Scientist: The target is glycosyltransferase 1 domain containing 1, from Boreoeutheria, possibly just one domain of it: MRLLFLAVLRPHTGNAVTAQRVRDHLEAEGHVCLLKDASDFAGPADVAHLIRVEAVQAALALHLCRAGQLLQGHGIPFGVIFGGTDLNEDVHQGDKHLVMGKVLEEARFAVAFTESMRAAAGLQWPQAKGKIYVQGQEKTVWWMLPGIPEHR

The starting design is a 71-residue minibinder: DEEEDRRFFREYNRGYNETQAIKDPEKRREAYRAIAEMLERVAEESSDPFRKMFARVLARIVRELERRVGQ

The predicted pose of the binder on its target:
């Protein structure tokens, strides 16, 4: 399957490392994963062009607000991954809270890295709770995956 | 469909949460293995290419978690 994966790809950030790990798992299953920096897109129209040109069949976004909103309205299935600052910061701004709620409504699933994050998201968007799942890491596995710095 | 997705996520979340409470390494590995096998069945039986994709990827991740128990 040809997938578009949008994430904010600042070097040496936890989200950039997570995005690379997810891409590695997708490619290990034989998919083509186009990992792109969400900050390189001015809006949904630029994403629509990329979807057409690259024959994208489905998508993923890391960070509901910064990346997830770019995936809406293209008629392809997509999933989202909470980035942390969407739940910790953006949720407190009314317009961003509304945008993230609409993203969750269209998304096929949402990933939280902890049960605490899933519970917090479920309180903010109760109708989306049924599509939020936890993908945690064994502490020892986190630092064995390619591109993840060893710590803790 | 949407109901099938919802049932799938409910089953996965239950299994994952139960696994976090298991301290015995061998039983914890068995629990992860059971989750991965369920995900592999979902991937094999589903006619939805998108559900097949994320179930297989998630199963691969869970198999890695299984291998890392006790290390």

Where do they meet?

Colleague: The binder's third helix lies across a largely hydrophobic target surface that includes Leu26, Phe78 and Phe109, with Glu29 and Arg108 at its edges. Its first helix follows the target strand around Tyr133. All structures and binding effects here are computed predictions, not experimental measurements.

Scientist: Taking the start as the incumbent, should I expect aspartate 48 to tyrosine to boost binding?

Colleague: No, expect a steep decline. Asp48, in a binder loop, forms a salt bridge with the target's Arg108. Tyrosine packs against that arginine and hydrogen-bonds to it, but the charge pairing is gone, which probably matters with the binder's positive Arg51 nearby.

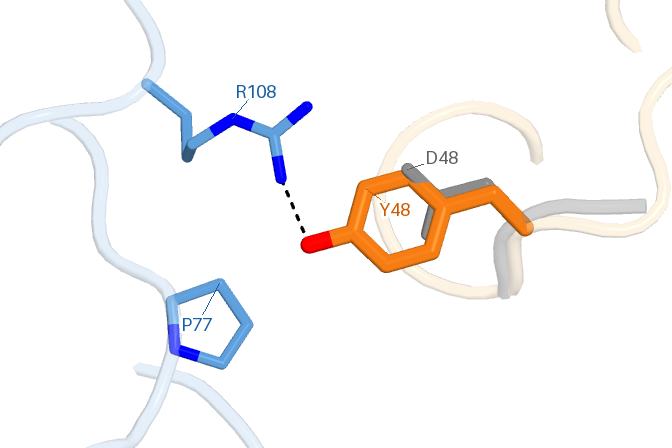
Aspartate 48 to tyrosine beside target Pro77 and Arg108, with the old side chain gray, the new one orange and target residues blue. Here and below, any dashes link polar atoms that lie close in one sampled model; the description keeps to bonds found in a majority of the models.

Scientist: In what direction, if any, would phenylalanine 50 to methionine move binding?

Colleague: It is predicted to stay put, so the incumbent stands. Phe50, on the third helix, nestles among the target's Ala58, Pro77, Phe78, Arg108 and Phe109. Flexible, hydrophobic methionine reaches the same residues, so a ring seems dispensable.

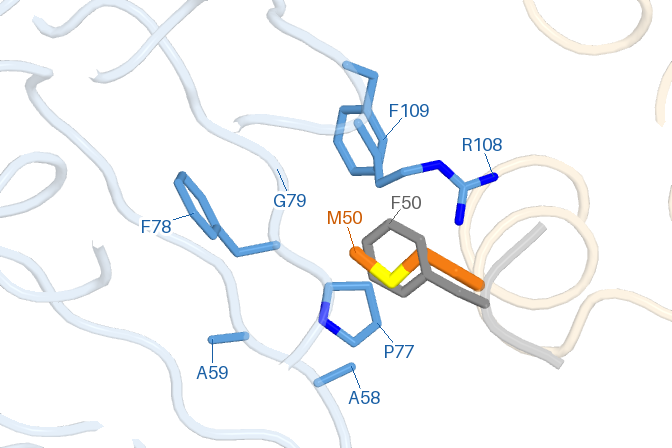
Phenylalanine 50 to methionine among target Ala58, Pro77, Phe78, Arg108 and Phe109.

Scientist: With asparagine 13 to alanine and phenylalanine 50 to leucine, would binding suffer?

Colleague: Yes, badly, by prediction. Asn13, on the first helix, hydrogen-bonds to the target backbone at Ile132 and Val134, which alanine's side chain cannot do, and leucine is smaller than Phe50. No reliable bound arrangement emerges, so the new contacts are unknown, and either edit could be responsible.

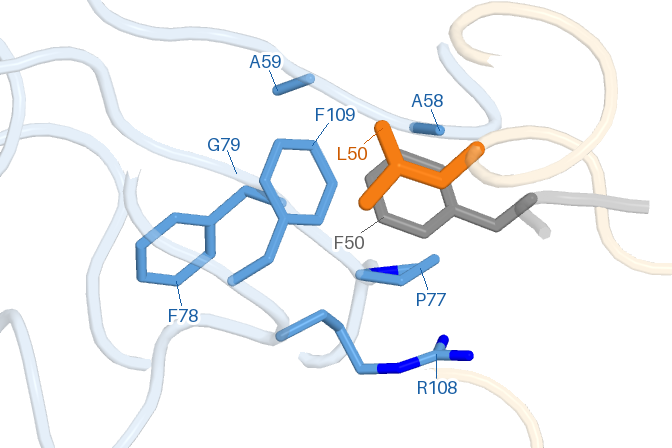
Phenylalanine 50 to leucine, with target Ala58, Pro77, Phe78, Arg108 and Phe109.

Scientist: Is tyrosine 12 to arginine, together with leucine 58 to alanine, harmful or helpful?

Colleague: Harmful, the predictions say. Arg12 keeps the tyrosine's contacts with the target's Tyr133 and Val134 and adds hydrogen bonds to Tyr133 and Gln135. But Leu58, on the third helix, rests against those last two residues, while alanine only grazes Tyr133. Lost packing may outweigh the new bonds, though the edits aren't separated.

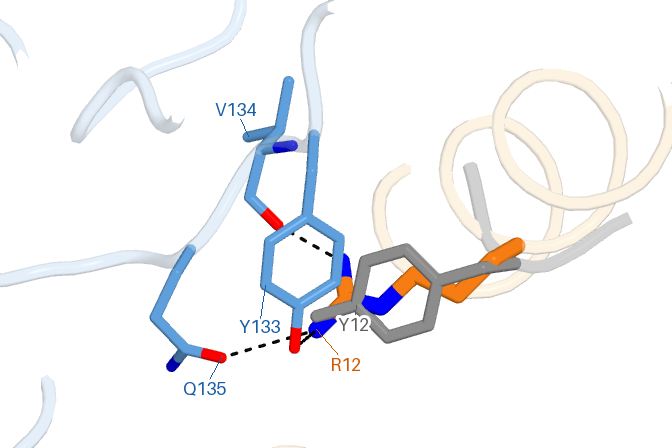
Tyrosine 12 to arginine beside target Tyr133, Val134 and Gln135.

Scientist: What is the expected outcome of proline 49 to valine with arginine 60 to lysine?

Colleague: Likely much impaired relative to the incumbent. Valine gains packing on the target's Met1, and lysine keeps the salt bridge to Glu29 but loses Arg60's contact with Ala28. Salt bridging to the target's Glu138 also disappears. Proline may help start the third helix, but the cause is unclear.

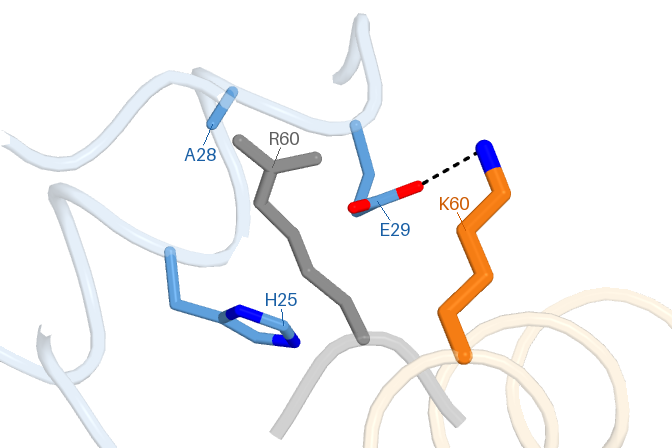
Arginine 60 to lysine near target His25, Ala28 and Glu29.

Scientist: I only have budget for designs that improve binding. Does valine 57 to proline qualify?

Colleague: It doesn't; predicted binding goes down. Val57 sits against the target's Leu26 and Glu29, whereas proline meets His25 instead. In mid-helix, proline also removes a backbone hydrogen bond and may distort the binding face.

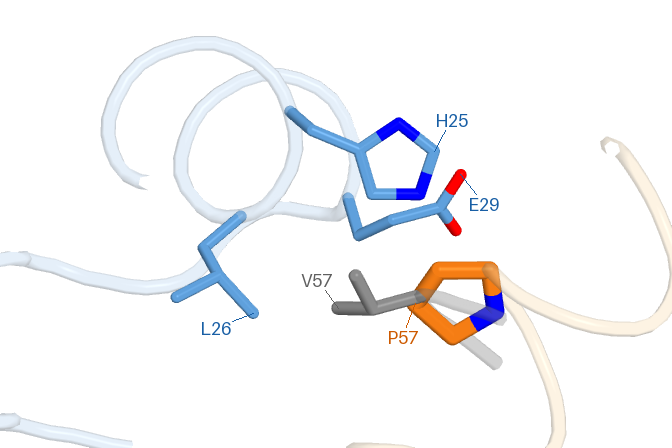
Valine 57 to proline near target His25, Leu26 and Glu29.

Scientist: Should I expect a boost from arginine 6 to glutamate and arginine 68 to glycine?

Colleague: Yes, a boost is likely, and this design becomes the incumbent. On the first helix, Glu6 settles against the target's Gly130, which arginine only brushed. Gly68, late in the third helix, gives up contact with the target's Val141, while the binder's Glu64 gains a hydrogen bond to His25. Less positive charge may suit the target's Lys131 and Lys139, but neither edit can take sole credit.

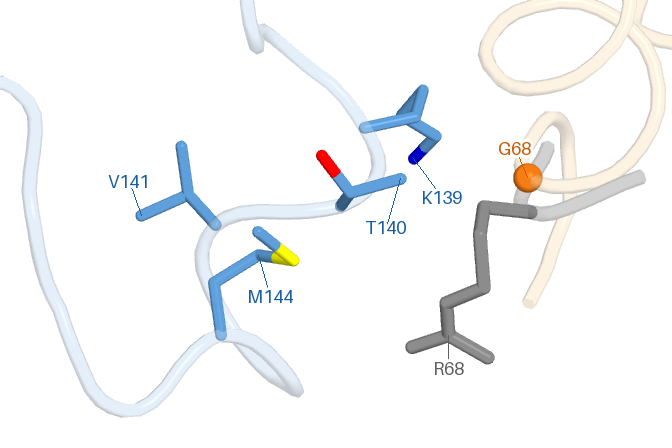
Arginine 68 to glycine near target Lys139, Thr140, Val141 and Met144.

Scientist: Which way would methionine 53 to glutamine move binding?

Colleague: Sharply downward, by prediction. Met53, on the third helix, lies against the target's Leu26 and His31, and with glutamine no dependable complex is found. The two are similar in length, so the trouble is probably a polar amide in a greasy spot.

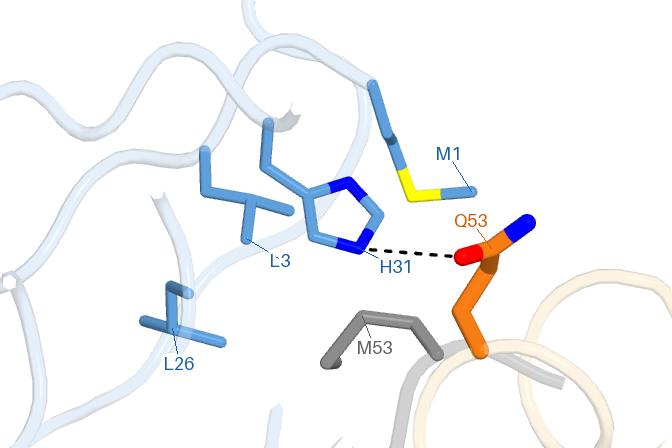
Methionine 53 to glutamine, with target Met1, Leu3, Leu26 and His31.

Scientist: If proline 49 to alanine and phenylalanine 50 to leucine were made, would binding suffer?

Colleague: Yes, it is expected to suffer greatly. Alanine, like proline, hardly reaches the target's Met1. Leucine keeps the target's Pro77, Arg108 and Phe109 but loses Ala58 and Phe78, both of which methionine reached. An underfilled pocket is plausible, although losing the proline may contribute.

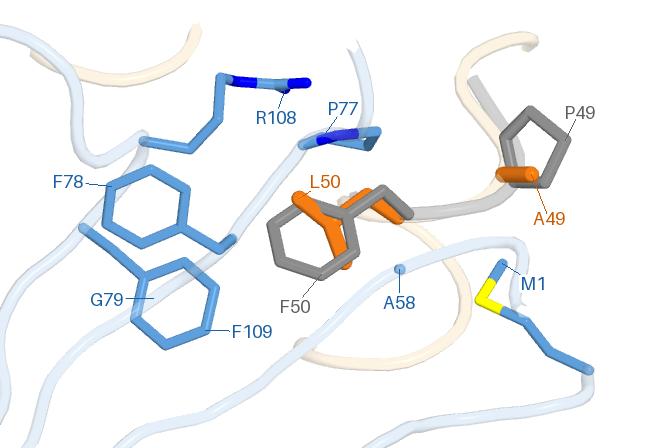
Phenylalanine 50 to leucine and proline 49 to alanine, with target Met1, Ala58, Pro77, Phe78, Arg108 and Phe109.

Scientist: Are arginine 56 to glycine and isoleucine 61 to phenylalanine harmful or helpful together?

Colleague: Helpful, apparently, in the predictions, so both enter the incumbent. Gly56 largely lets go of the target's Glu29, and the binder's Arg60 now packs there. Phe61 keeps isoleucine's contacts with the target's His25 and Gln135 and extends to Val22, while the binder's Glu64 gains a salt bridge to Arg21. The larger ring may fill spare room, though its effect isn't isolated.

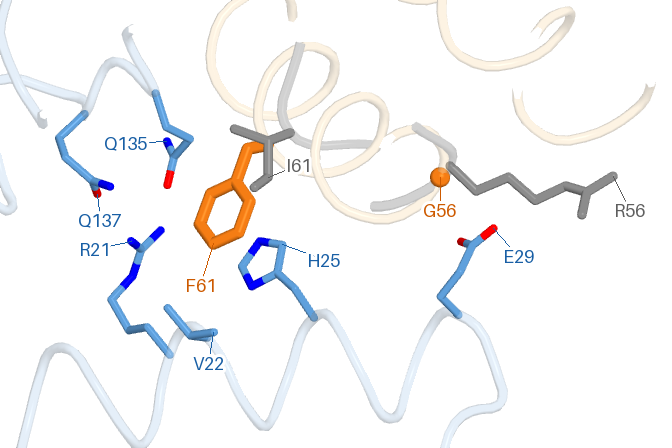
Isoleucine 61 to phenylalanine and arginine 56 to glycine, with target Arg21, Val22, His25, Glu29 and Gln135.

Scientist: Give me the expected outcome of aspartate 5 to glutamate plus leucine 65 to asparagine.

Colleague: Likely comparable to the incumbent, which stays. Glu5, on the first helix, preserves the salt bridge with the target's Arg108. On the third helix, Asn65 trades leucine's packing along the target's Gly136, Gln137 and Glu138 for hydrogen bonds to Gln135 and the Gly136 backbone. The edits could both be neutral, or could cancel.

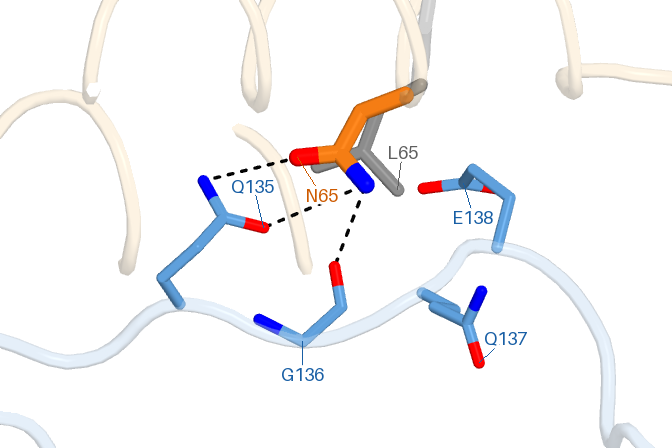
Leucine 65 to asparagine beside target Gln135, Gly136, Gln137 and Glu138.

Scientist: Does leucine 65 to arginine earn a place in my budget?

Colleague: It doesn't; computed binding falls. Arginine only skims the target loop that leucine lay against, and forms no salt bridge with its Glu138. It apparently surrenders packing and gets nothing back.

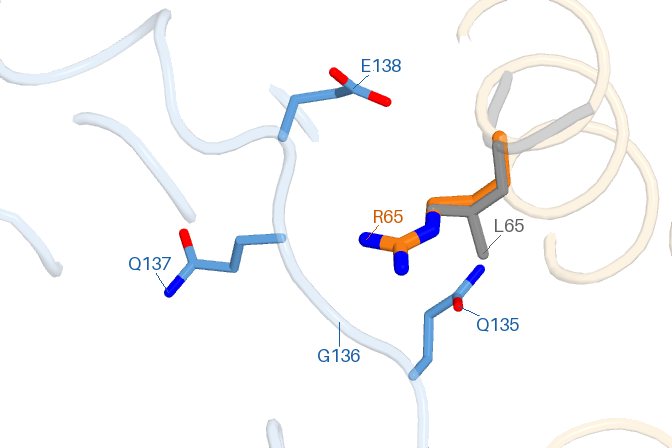
Leucine 65 to arginine beside target Gln135, Gly136, Gln137 and Glu138.

Scientist: Should phenylalanine 50 to tyrosine with arginine 60 to asparagine boost binding?

Colleague: No, expect a large decline. Tyr50 keeps the pocket contacts and adds hydrogen bonds to the target backbone at Ala59 and Gly79. Short, neutral Asn60, however, loses arginine's salt bridge to the target's Glu29 and its hydrogen bond to the Ala28 backbone. That looks the likelier cause, but burying tyrosine's hydroxyl could cost something too.

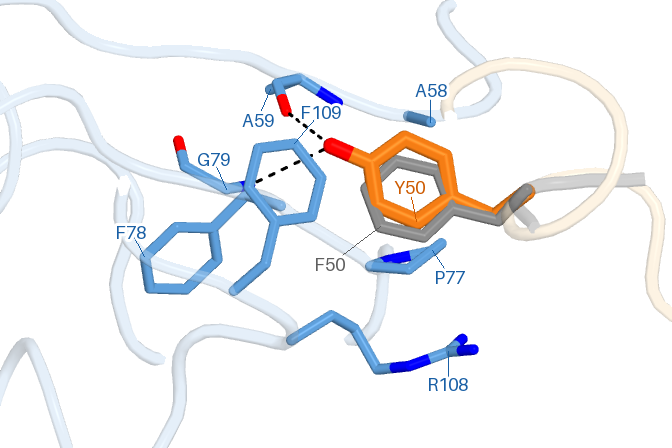
Phenylalanine 50 to tyrosine among target Ala58, Ala59, Pro77, Phe78, Gly79 and Phe109.

Scientist: Where would arginine 51 to isoleucine and leucine 58 to isoleucine take binding?

Colleague: Far downward, according to the predictions. Ile51 removes a like charge near the target's Arg108 but makes little contact. Ile58 keeps the target's Tyr133 and loses Gln135. Isoleucine branches close to the backbone, which may suit this helix less well, yet the contacts hardly explain so large a drop.

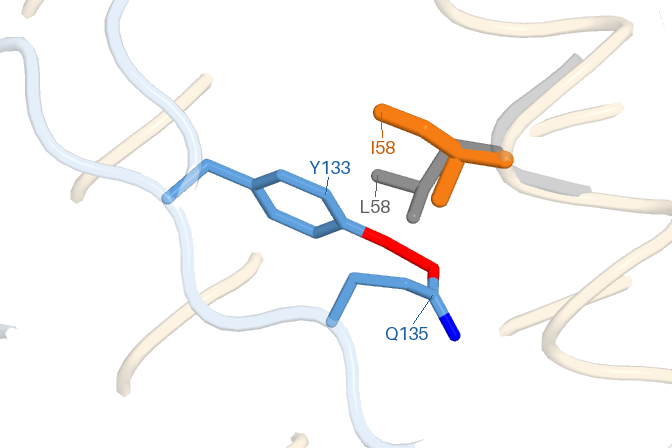
Leucine 58 to isoleucine beside target Tyr133 and Gln135.

Scientist: If leucine 65 to asparagine were made alone, would binding suffer?

Colleague: No, predicted binding actually improves, making this the incumbent. Asparagine replaces leucine's packing with a hydrogen bond to the target's Gly136 backbone, and a short amide seems well matched to this polar loop. The first helix also adjusts, bringing the binder's Phe8 onto the target's Tyr133. In hindsight, Glu5 may have offset the benefit earlier.

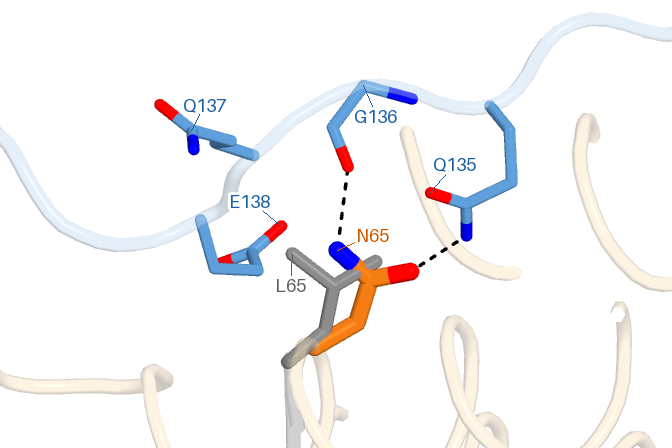
Leucine 65 to asparagine with target Gln135, Gly136, Gln137 and Glu138.

Scientist: Is tyrosine 16 to phenylalanine with leucine 58 to tyrosine harmful or helpful?

Colleague: Very harmful, by prediction. On the first helix, Phe16 lacks the hydroxyl and loses the hydrogen bond to the target's Gly136 backbone. Tyr58 keeps leucine's contacts and reaches the target's Val111, but the binder's Phe54 loses that same residue. Crowding, the missing bond or both could be responsible.

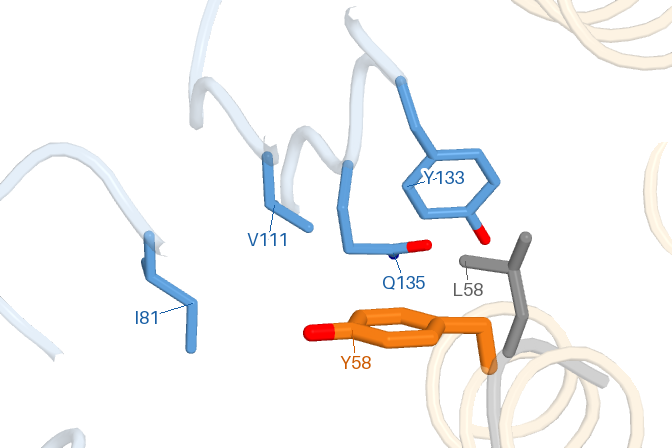
Leucine 58 to tyrosine among target Ile81, Val111, Tyr133 and Gln135.

Scientist: What outcome is expected for phenylalanine 9 to isoleucine?

Colleague: Likely similar to the incumbent, so it isn't kept. Phe9, on the first helix, covers the target from Gly130 to Tyr133. Isoleucine misses Ile132, but the binder's Asn13 regains backbone hydrogen bonds to Ile132 and Val134, perhaps compensating.

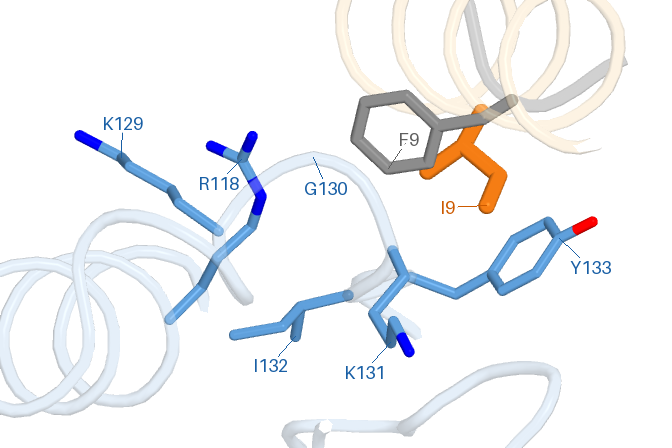
Phenylalanine 9 to isoleucine near target Gly130, Lys131, Ile132 and Tyr133.

Scientist: On my budget, does phenylalanine 9 to tyrosine with glycine 56 to arginine qualify?

Colleague: It doesn't; predicted binding is flat. Tyr9 retains the ring's packing and adds hydrogen bonds to the target's Arg118 and the backbone of Lys129 and Ile132. Arg56 returns to the target's Glu29, while the binder's Arg60 loses its bond to Ala28. The new hydrogen bonds may merely replace ones to water.

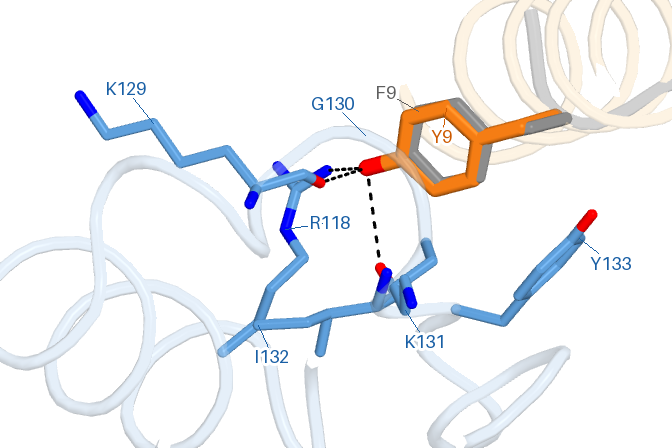
Phenylalanine 9 to tyrosine near target Arg118, Lys129, Ile132 and Tyr133.

Scientist: Should I expect tyrosine 12 to proline and phenylalanine 54 to leucine to boost binding?

Colleague: No, expect a severe decline. Pro12 loses tyrosine's hold on the target's Tyr133 and Val134 and may bend the first helix, whose Phe8 and Phe9 also shed contacts. On the third helix, Phe54 spans the target's Phe109, Val111 and Tyr133, while leucine reaches only Phe109. Either loss could matter.

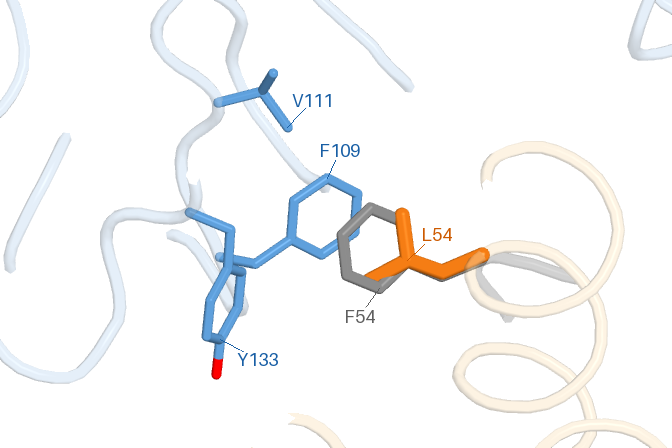
Phenylalanine 54 to leucine beside target Phe109, Val111 and Tyr133.

Scientist: Which design is best overall?

Colleague: The incumbent, carrying Glu6, Gly56, Phe61, Asn65 and Gly68. It is predicted to bind far better than the start, with a confidently modelled interface: DEEEDERFFREYNRGYNETQAIKDPEKRREAYRAIAEMLERVAEESSDPFRKMFAGVLARFVRENERGVGQ

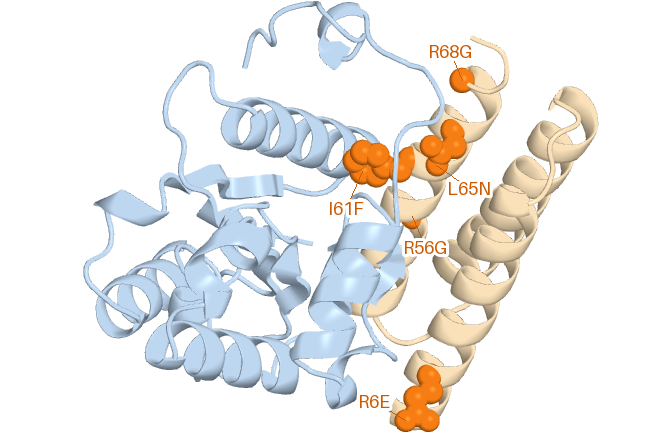
The final complex, with the target pale blue, the binder pale orange and side chains that differ from the start as orange spheres.

Scientist: So what does this target want from a binder?

Colleague: The predictions favor a hydrophobic third-helix face: phenylalanine or methionine at 50, plus Met53, Phe54, Val57, Leu58 and Phe61. On the first helix, they favor keeping Tyr12 and Tyr16 against the target's Tyr133 to Gly136, while position 9 appears tolerant. Around the edges, the best design pairs Asp5 and Asp48 with the target's Arg108, Arg60 with Glu29, Glu64 with Arg21, and Asn65 with the Gly136 backbone.

They argue against losing the charge at 48, a polar amide at 53, arginine at 65 and mid-helix prolines. Replacing Pro49, Leu58 or Arg60, or putting leucine at 50 or 54, also looks risky, though that evidence comes only from paired edits. Extra hydrogen bonds don't guarantee better predicted binding, particularly when packing or a salt bridge is given up.